# A helical minibinder against an AAA+ lid domain

The target was a eukaryotic AAA ATPase AAA+ lid domain-containing protein, and the sequence shown may be one domain of it.

Target sequence: MNSFSNLEIPLPNEQARLDILKIHAAPIAKRGDIDYEAIVKLSDGFNGADMRNVCTEAGMFAIRVERDYVQEDDFSKAVRKVAESKKLESKLDYKAQGNS

Starting binder sequence: SPEEFFNAVIEILLKITIIFIKLKRLAKKDEKAYEIVRSAAKLFFAAYEAMQAAKMESRRQQRLAKKGQNQ

Co-folded model of the target and the binder:
């Protein structure tokens, strides 16, 4: 893995993650105020695809309960679900690499 | 690239989610249309949850297989 390439294409910082989240959340019908900054604080280490998946998972929580809008609680649950999934995947990948 | 494939899958899922929410809103005034969209959304959600569960189980089995082979 090229370490300089990692520096050239870094993970998005907090402001970039906020921007990405707002972009993908924009077309989703929403109700109530959503504190996107609070959601972003739970997204340390997320790439742009992870921020997009937060929006998908929020939509899924709304669909599950037959709502035609998403609300802040949907986003809060979504970001925690994505974070848990990433934690599990990182653990598995780390063990596989260590057997070289 | 596996990353590109994963990103494409996530993009498609987001679009489908947005579409279902829009269809529910548009069908709200038509009882028959609303029930069709509601039923389709329930099936989509169930399929999505089953896919997530299968992904979790596949990773668990892969982890157990590597442990057994490395011993």
């Amino acid at each position: 893995m090229n370490s300089f390439s990692n520096l050239e294409i870094p993970l998005p910082n907090e402001q970039a993650r906020l921007d990405i989240l707002k972009i993908h959340a924009a077309p989703i019908a929403k109700r109530g105020d959503i504190d996107y900054e609070a959601i972003v604080k739970l997204s340390d280490g997320f790439n742009g695809a992870d921020m997009r998946n937060v929006c998908t998972e929020a939509g899924m929580f709304a669909i599950r309960v037959e709502r035609d809008y998403v609300q802040e609680d949907d986003f809060s649950k979504a970001v925690r679900k994505v974070a848990e999934s990433k934690k599990l995947e990182s653990k598995l990948d780390y063990k596989a690499q260590g057997n070289s | 690239s596996p990353e590109e494939f994963f990103n494409a899958v996530i993009e498609i899922l987001l679009k489908i989610t947005i579409i279902f929410i829009k269809l529910k809103r548009l069908a709200k005034k038509d009882e028959k249309a609303y029930e069709i969209v509601r039923s389709a959304a329930k099936l989509f959600f169930a399929a999505y949850e089953a896919m997530q569960a299968a992904k979790m189980e596949s990773r668990r089995q892969q982890r157990l297989a590597k442990k057994g082979q490395n011993q």

The site was largely helical. It included hydrophobic target residues such as M60 and I63, charged ones such as R52, E57, R64 and E89, and loops carrying P27, I28, E66 and D68. The binder had 71 residues, and the changes fell in its helices 1 and 2.

All structures and binding outcomes here were predicted by computation, and none was measured. Each mutant was compared with the parent, meaning the best design up to that point.

## The middle stretches of the binder helices

F44A, in helix 2, was predicted to be deleterious. It cut a large aromatic side chain down to a methyl group. Neither the starting design nor the mutant could be placed reliably on the target, so no contacts explained the result. The starting design remained the parent.

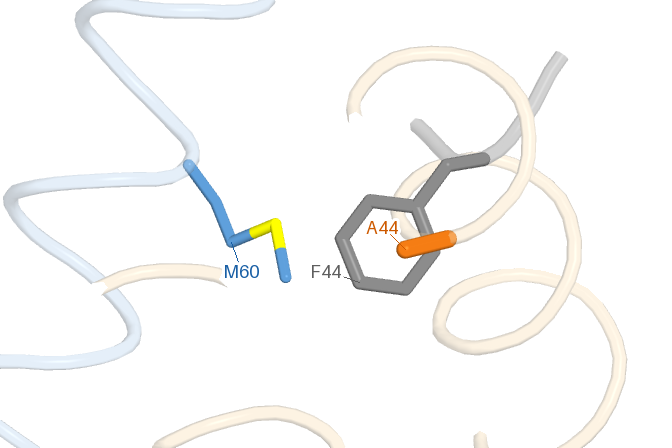
Binder change F44A is shown with target M60, with the old side chain in gray, the new one in orange and the target residue in blue. Each close-up shows one of several predicted models, with close polar atoms joined by dashes; the text follows the consensus of the predictions, so the two can differ.

The predicted effect of E49V, further along helix 2, was also negative. An acidic side chain became a small, branched hydrophobic one, but the binding arrangement stayed uncertain and offered no explanation. E49 was retained.

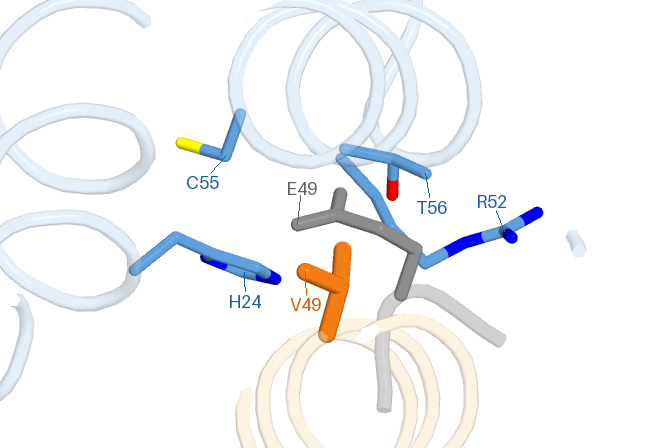
E49V is shown with target H24, R52, C55 and T56, with the old binder superimposed on the new pose.

Y48Q, in the same helix, was predicted to be neutral. In the mutant, glutamine formed a hydrogen bond to target E57 and rested against M60. The parent offered no dependable contacts for comparison, and the change was not carried forward.

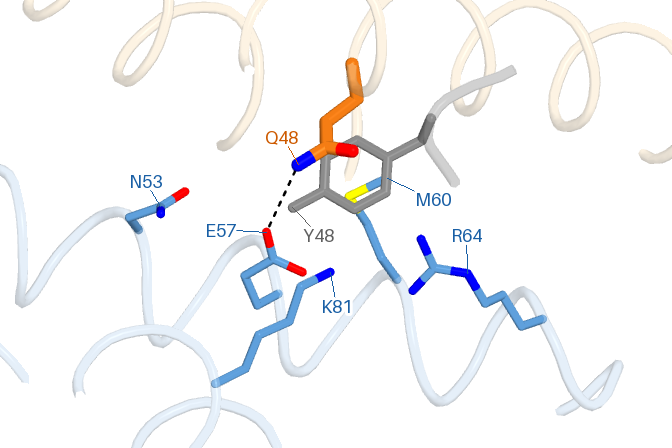
Y48Q is shown among target N53, E57, M60, R64 and K81.

In helix 1, I21K had a negative predicted effect. Putting a charge in place of isoleucine may have spoiled a useful hydrophobic surface, although neither design had a trustworthy placement to support that inference. The parent kept I21.

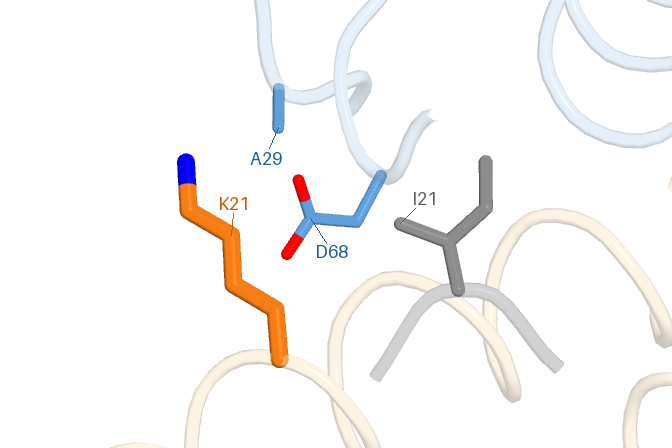
I21K appears with target A29 and D68, with the old binder overlaid on the new pose.

## Helix 1 and the target loops

K24F was predicted to be strongly beneficial. Where the parent had lacked a well-defined binding arrangement, the mutant laid its phenylalanine against target E66 and D68. Lysine might seem the natural partner for two acidic residues, but their side chains also have carbon atoms on which a ring can rest. The broad, rigid ring may have fitted this loop better than a flexible charged chain. This mutant became the parent.

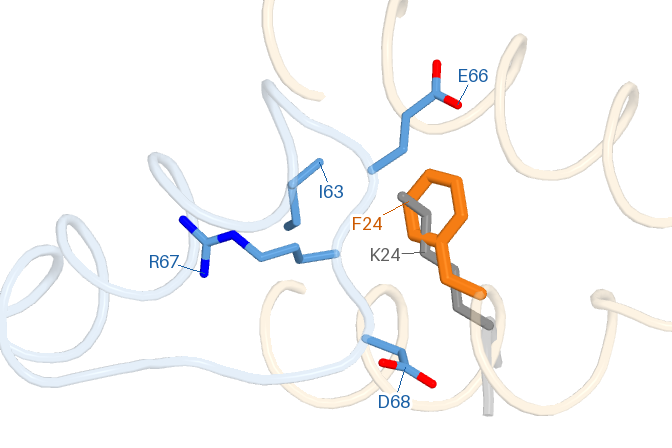
K24F is shown with target I63, E66, R67 and D68.

At the next position, R25V had a large negative predicted effect. Arginine had engaged target D68 through a salt bridge, a hydrogen bond to its backbone and side-chain packing. Valine preserved only the packing. The loss probably reflected those missing polar interactions, which a short hydrocarbon side chain cannot supply, and R25 stayed.

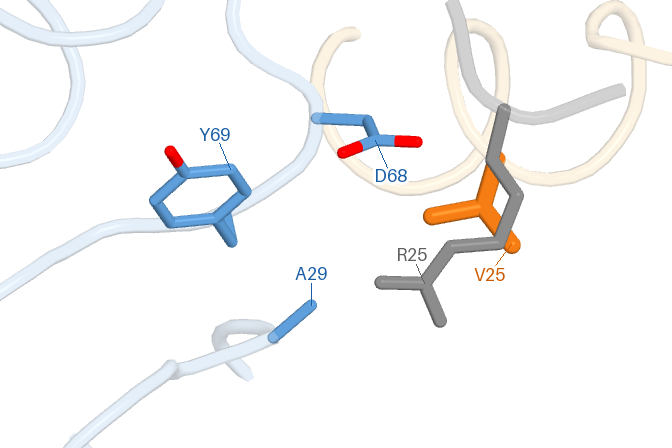
R25V is shown beside target A29, D68 and Y69.

I18F was predicted to be deleterious. Both side chains lay against target P27 and I28, and the mutant even added contacts from binder L14 to target T56 and from binder I21 to target I28. The contacts therefore did not explain the decline, though the larger ring may have fitted the loop less comfortably. I18 was kept.

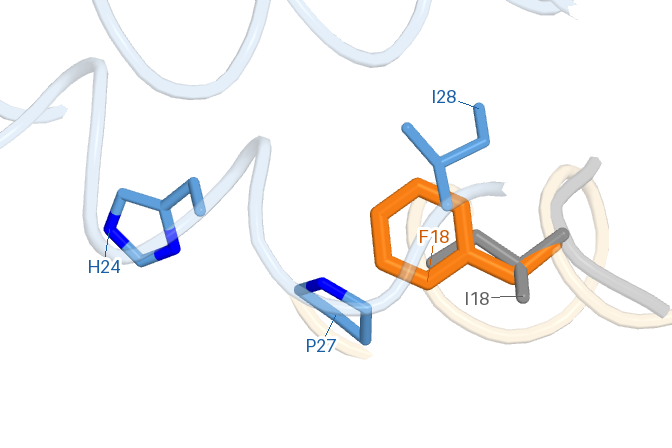
I18F appears with target H24, P27 and I28.

## The two ends of the interface

The predicted effect of I10E, early in helix 1, was strongly positive. Isoleucine had only grazed target R52 and N53, whereas glutamate formed a salt bridge with R52. Elsewhere, binder N7 gained a hydrogen bond to R52, binder L14 met target T56, and binder R63 paired with target E89. A complementary charge may have anchored this end and helped the rest of the binder settle. I10E joined K24F in the parent.

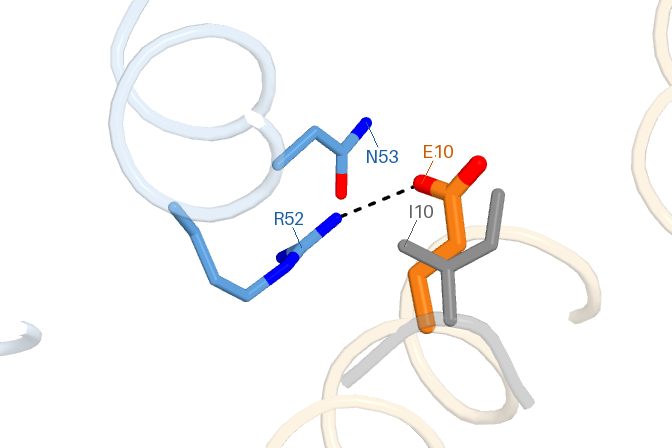
I10E is shown with target R52 and N53.

The neighboring change E11Q was predicted to be neutral. Glutamate and glutamine both leaned against target R52. Since E11 had made no salt bridge there, its charge appeared to matter little. The parent was unchanged.

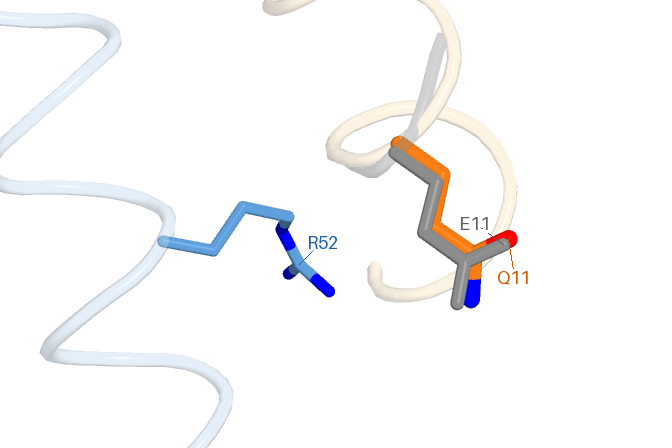
E11Q is shown next to target R52.

Near the end of helix 2, K67S had a negligible predicted effect. Lysine had made only glancing contact with target A96, while serine formed a hydrogen bond to its backbone. A bond at the edge of an interface competes with water, which may be why this one added so little. K67 remained.

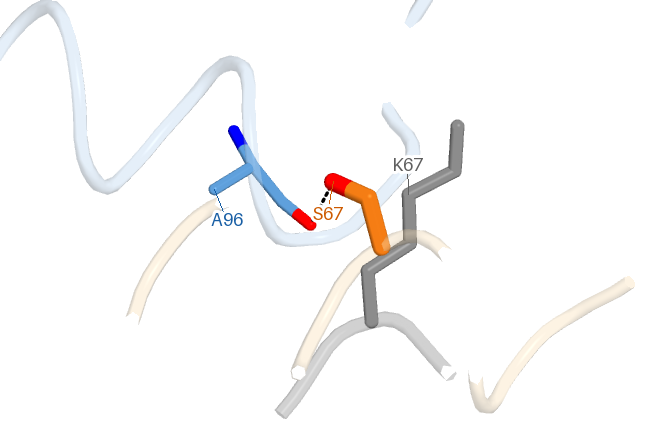
K67S appears with target A96, with the old binder superimposed on the new pose.

## The target helix from R52 to I63

T17V, in helix 1, was predicted to be neutral. Threonine had sat against target G59, and valine reached M60 and I63 as well. Exchanging a hydroxyl for a methyl group was chemically reasonable on this nonpolar surface, but the two similarly shaped residues apparently served about equally well. The change was not adopted.

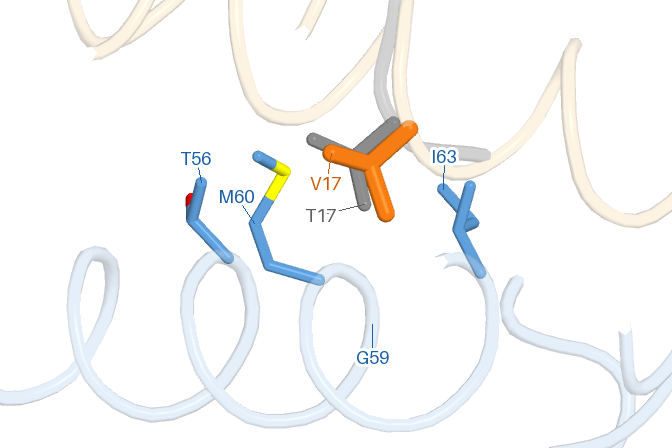
T17V is shown with target T56, G59, M60 and I63.

For I21L, the prediction was again neutral. Isoleucine had touched target I63 and D68, whereas leucine kept only D68. Binder R25 also lost its salt bridge and backbone hydrogen bond to D68. The contacts did not explain why this was tolerated, a warning that those bonds alone might not account for the large cost of R25V. I21 stayed in place.

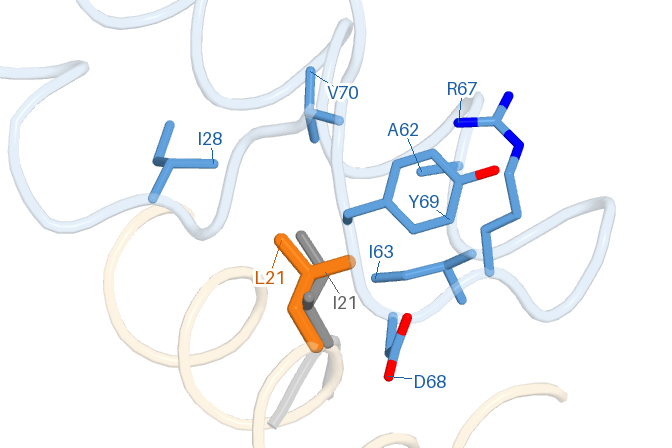
I21L is shown among target I28, A62, I63, R67, D68, Y69 and V70.

Y48N, in helix 2, made little predicted difference. Tyrosine had covered target T56, E57 and M60 and formed a hydrogen bond to E57, while the shorter asparagine retained only the M60 contact. Together with Y48Q, this suggested that the ring was dispensable despite its reach. The parent kept Y48.

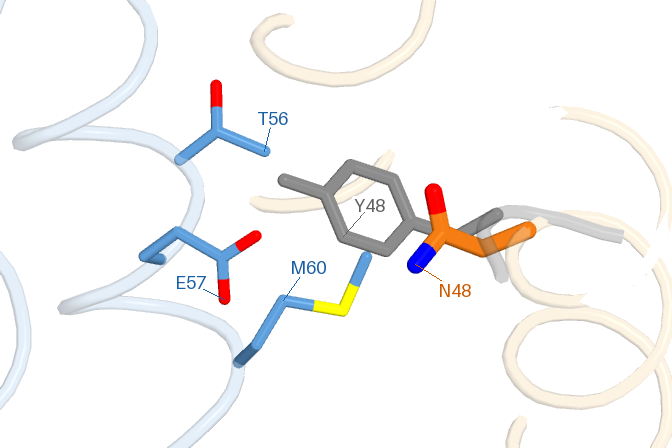
Y48N appears with target T56, E57 and M60.

Back in helix 1, E10H was predicted to be deleterious. The salt bridge to target R52 gave way to faint contacts with R52, N53 and T56. Histidine is mostly uncharged at neutral pH, so, like the original isoleucine, it offered arginine no opposite charge. The three residues tried here pointed to negative charge as the useful property, and E10 was retained.

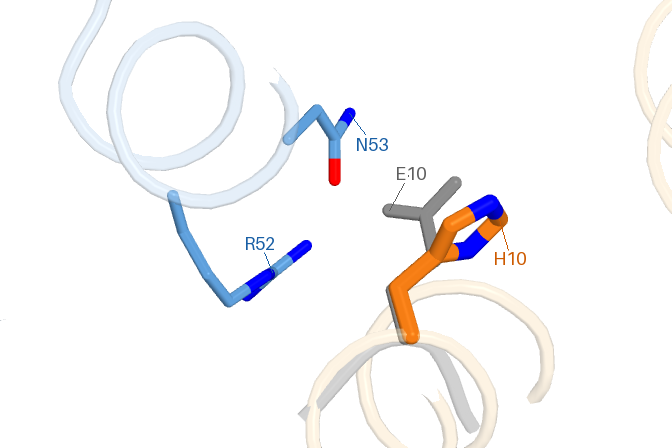
E10H is shown with target R52 and N53.

## The face of helix 2 and the charged rim

R59L was predicted to be neutral. Arginine had formed a salt bridge with target E89, against which leucine simply rested, and binder R63 lost its own bridge to E89. Meanwhile, binder Q52 gained a hydrogen bond to target E57, and binder R60 and K67 settled against target L92 and A96, respectively. The gains and losses may have balanced, and the parent stood.

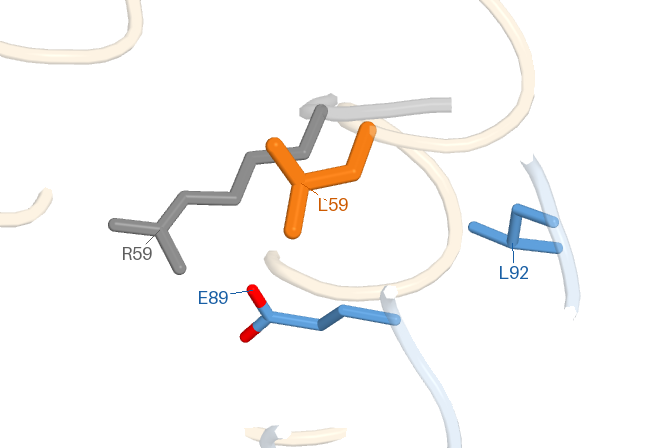
R59L is shown beside target E89 and L92.

F45I had a positive predicted effect. Isoleucine contacted the same target residues as phenylalanine had: M60, I63 and R64. The differences arose nearby, where binder E49 gained a salt bridge with target R64 and binder Q52 a hydrogen bond to target E57. The smaller side chain may have preserved the hydrophobic contact while letting these polar partners approach. F45I was carried into the parent.

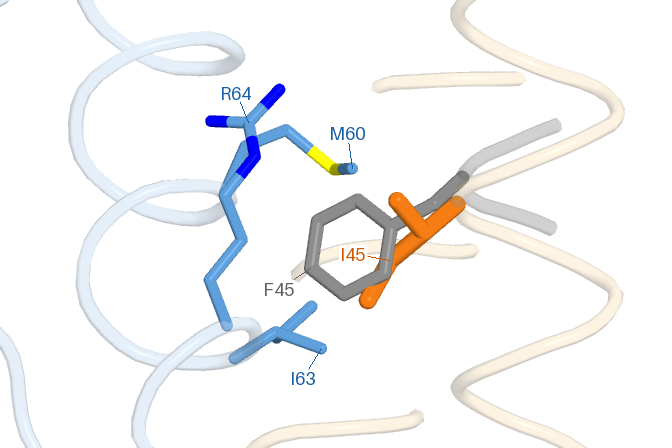
F45I is shown with target M60, I63 and R64.

On this parent, E49V was predicted to be neutral. The salt bridge to target R64 disappeared, and valine found no lasting partner on the target. That bridge was thus unlikely to be the sole reason for the benefit of F45I. The same change had been deleterious in the starting design, so its predicted effect depended on the surrounding sequence. E49 was kept.

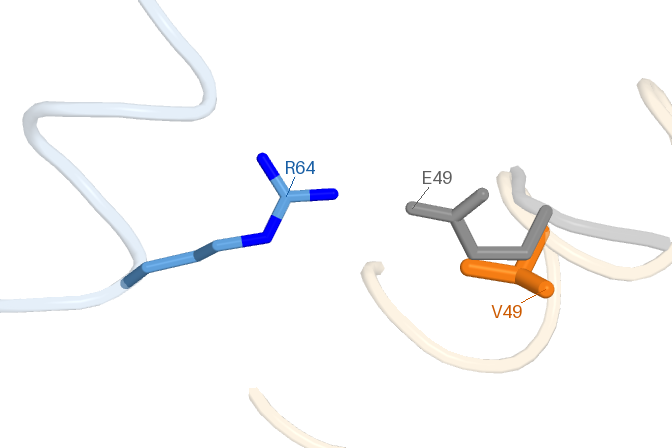
E49V appears beside target R64.

E11A, in helix 1, had no appreciable predicted effect. Glutamate had rested on target R52, which alanine scarcely reached, and binder M56 lost its contact with target E89. As with E11Q, the side chain at position 11 seemed to contribute little, and the change was not adopted.

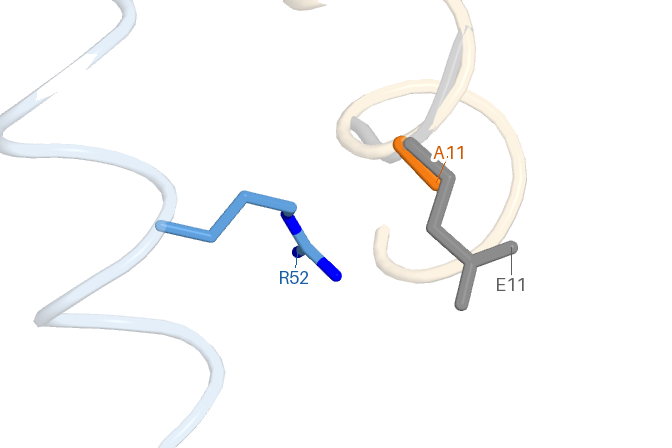
E11A is shown with target R52.

## The whole interface

The best design overall combined K24F, I10E and F45I. It was predicted to bind far better than the starting design, and its interface was modelled with confidence.

Final binder sequence: SPEEFFNAVEEILLKITIIFIKLFRLAKKDEKAYEIVRSAAKLFIAAYEAMQAAKMESRRQQRLAKKGQNQ

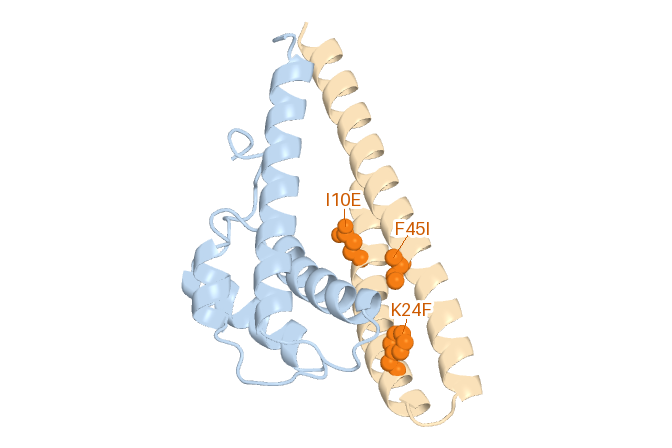
The whole final complex is shown with the target in pale blue, the binder in pale orange and the side chains that differ from the start as orange spheres.

The predictions favored a hydrophobic stripe on binder helix 1 with a charged anchor at each end. At one end, position 10 did best with an acidic side chain facing target R52, supported by a hydrogen bond from binder N7. Along the stripe, binder L14, T17, I18, F20 and I21 covered the target helix from C55 to I63 and the P27–I28 loop. At the other end, an aromatic ring at position 24 and arginine at 25 met the target's E66–D68 loop, which also received polar contacts from binder K28, Y34 and R38.

On helix 2, the predictions favored a compact, branched hydrophobic residue at position 45 against target M60, I63 and R64, beside the bulky binder F44 on M60. Binder R63 paired with target E89 and D93, although it was never changed to test its importance. Positions 11, 17, 48, 59 and 67 tolerated the substitutions tried, as did position 21 with leucine and position 49 once the interface was established.

The changes to avoid, according to the predictions, were removing the acid at position 10, replacing arginine with valine at 25 and enlarging 18 to phenylalanine. Lysine at 24 and phenylalanine at 45 were also poorer choices, as were lysine at 21 and alanine at 44, though those last two were tested only in the starting design.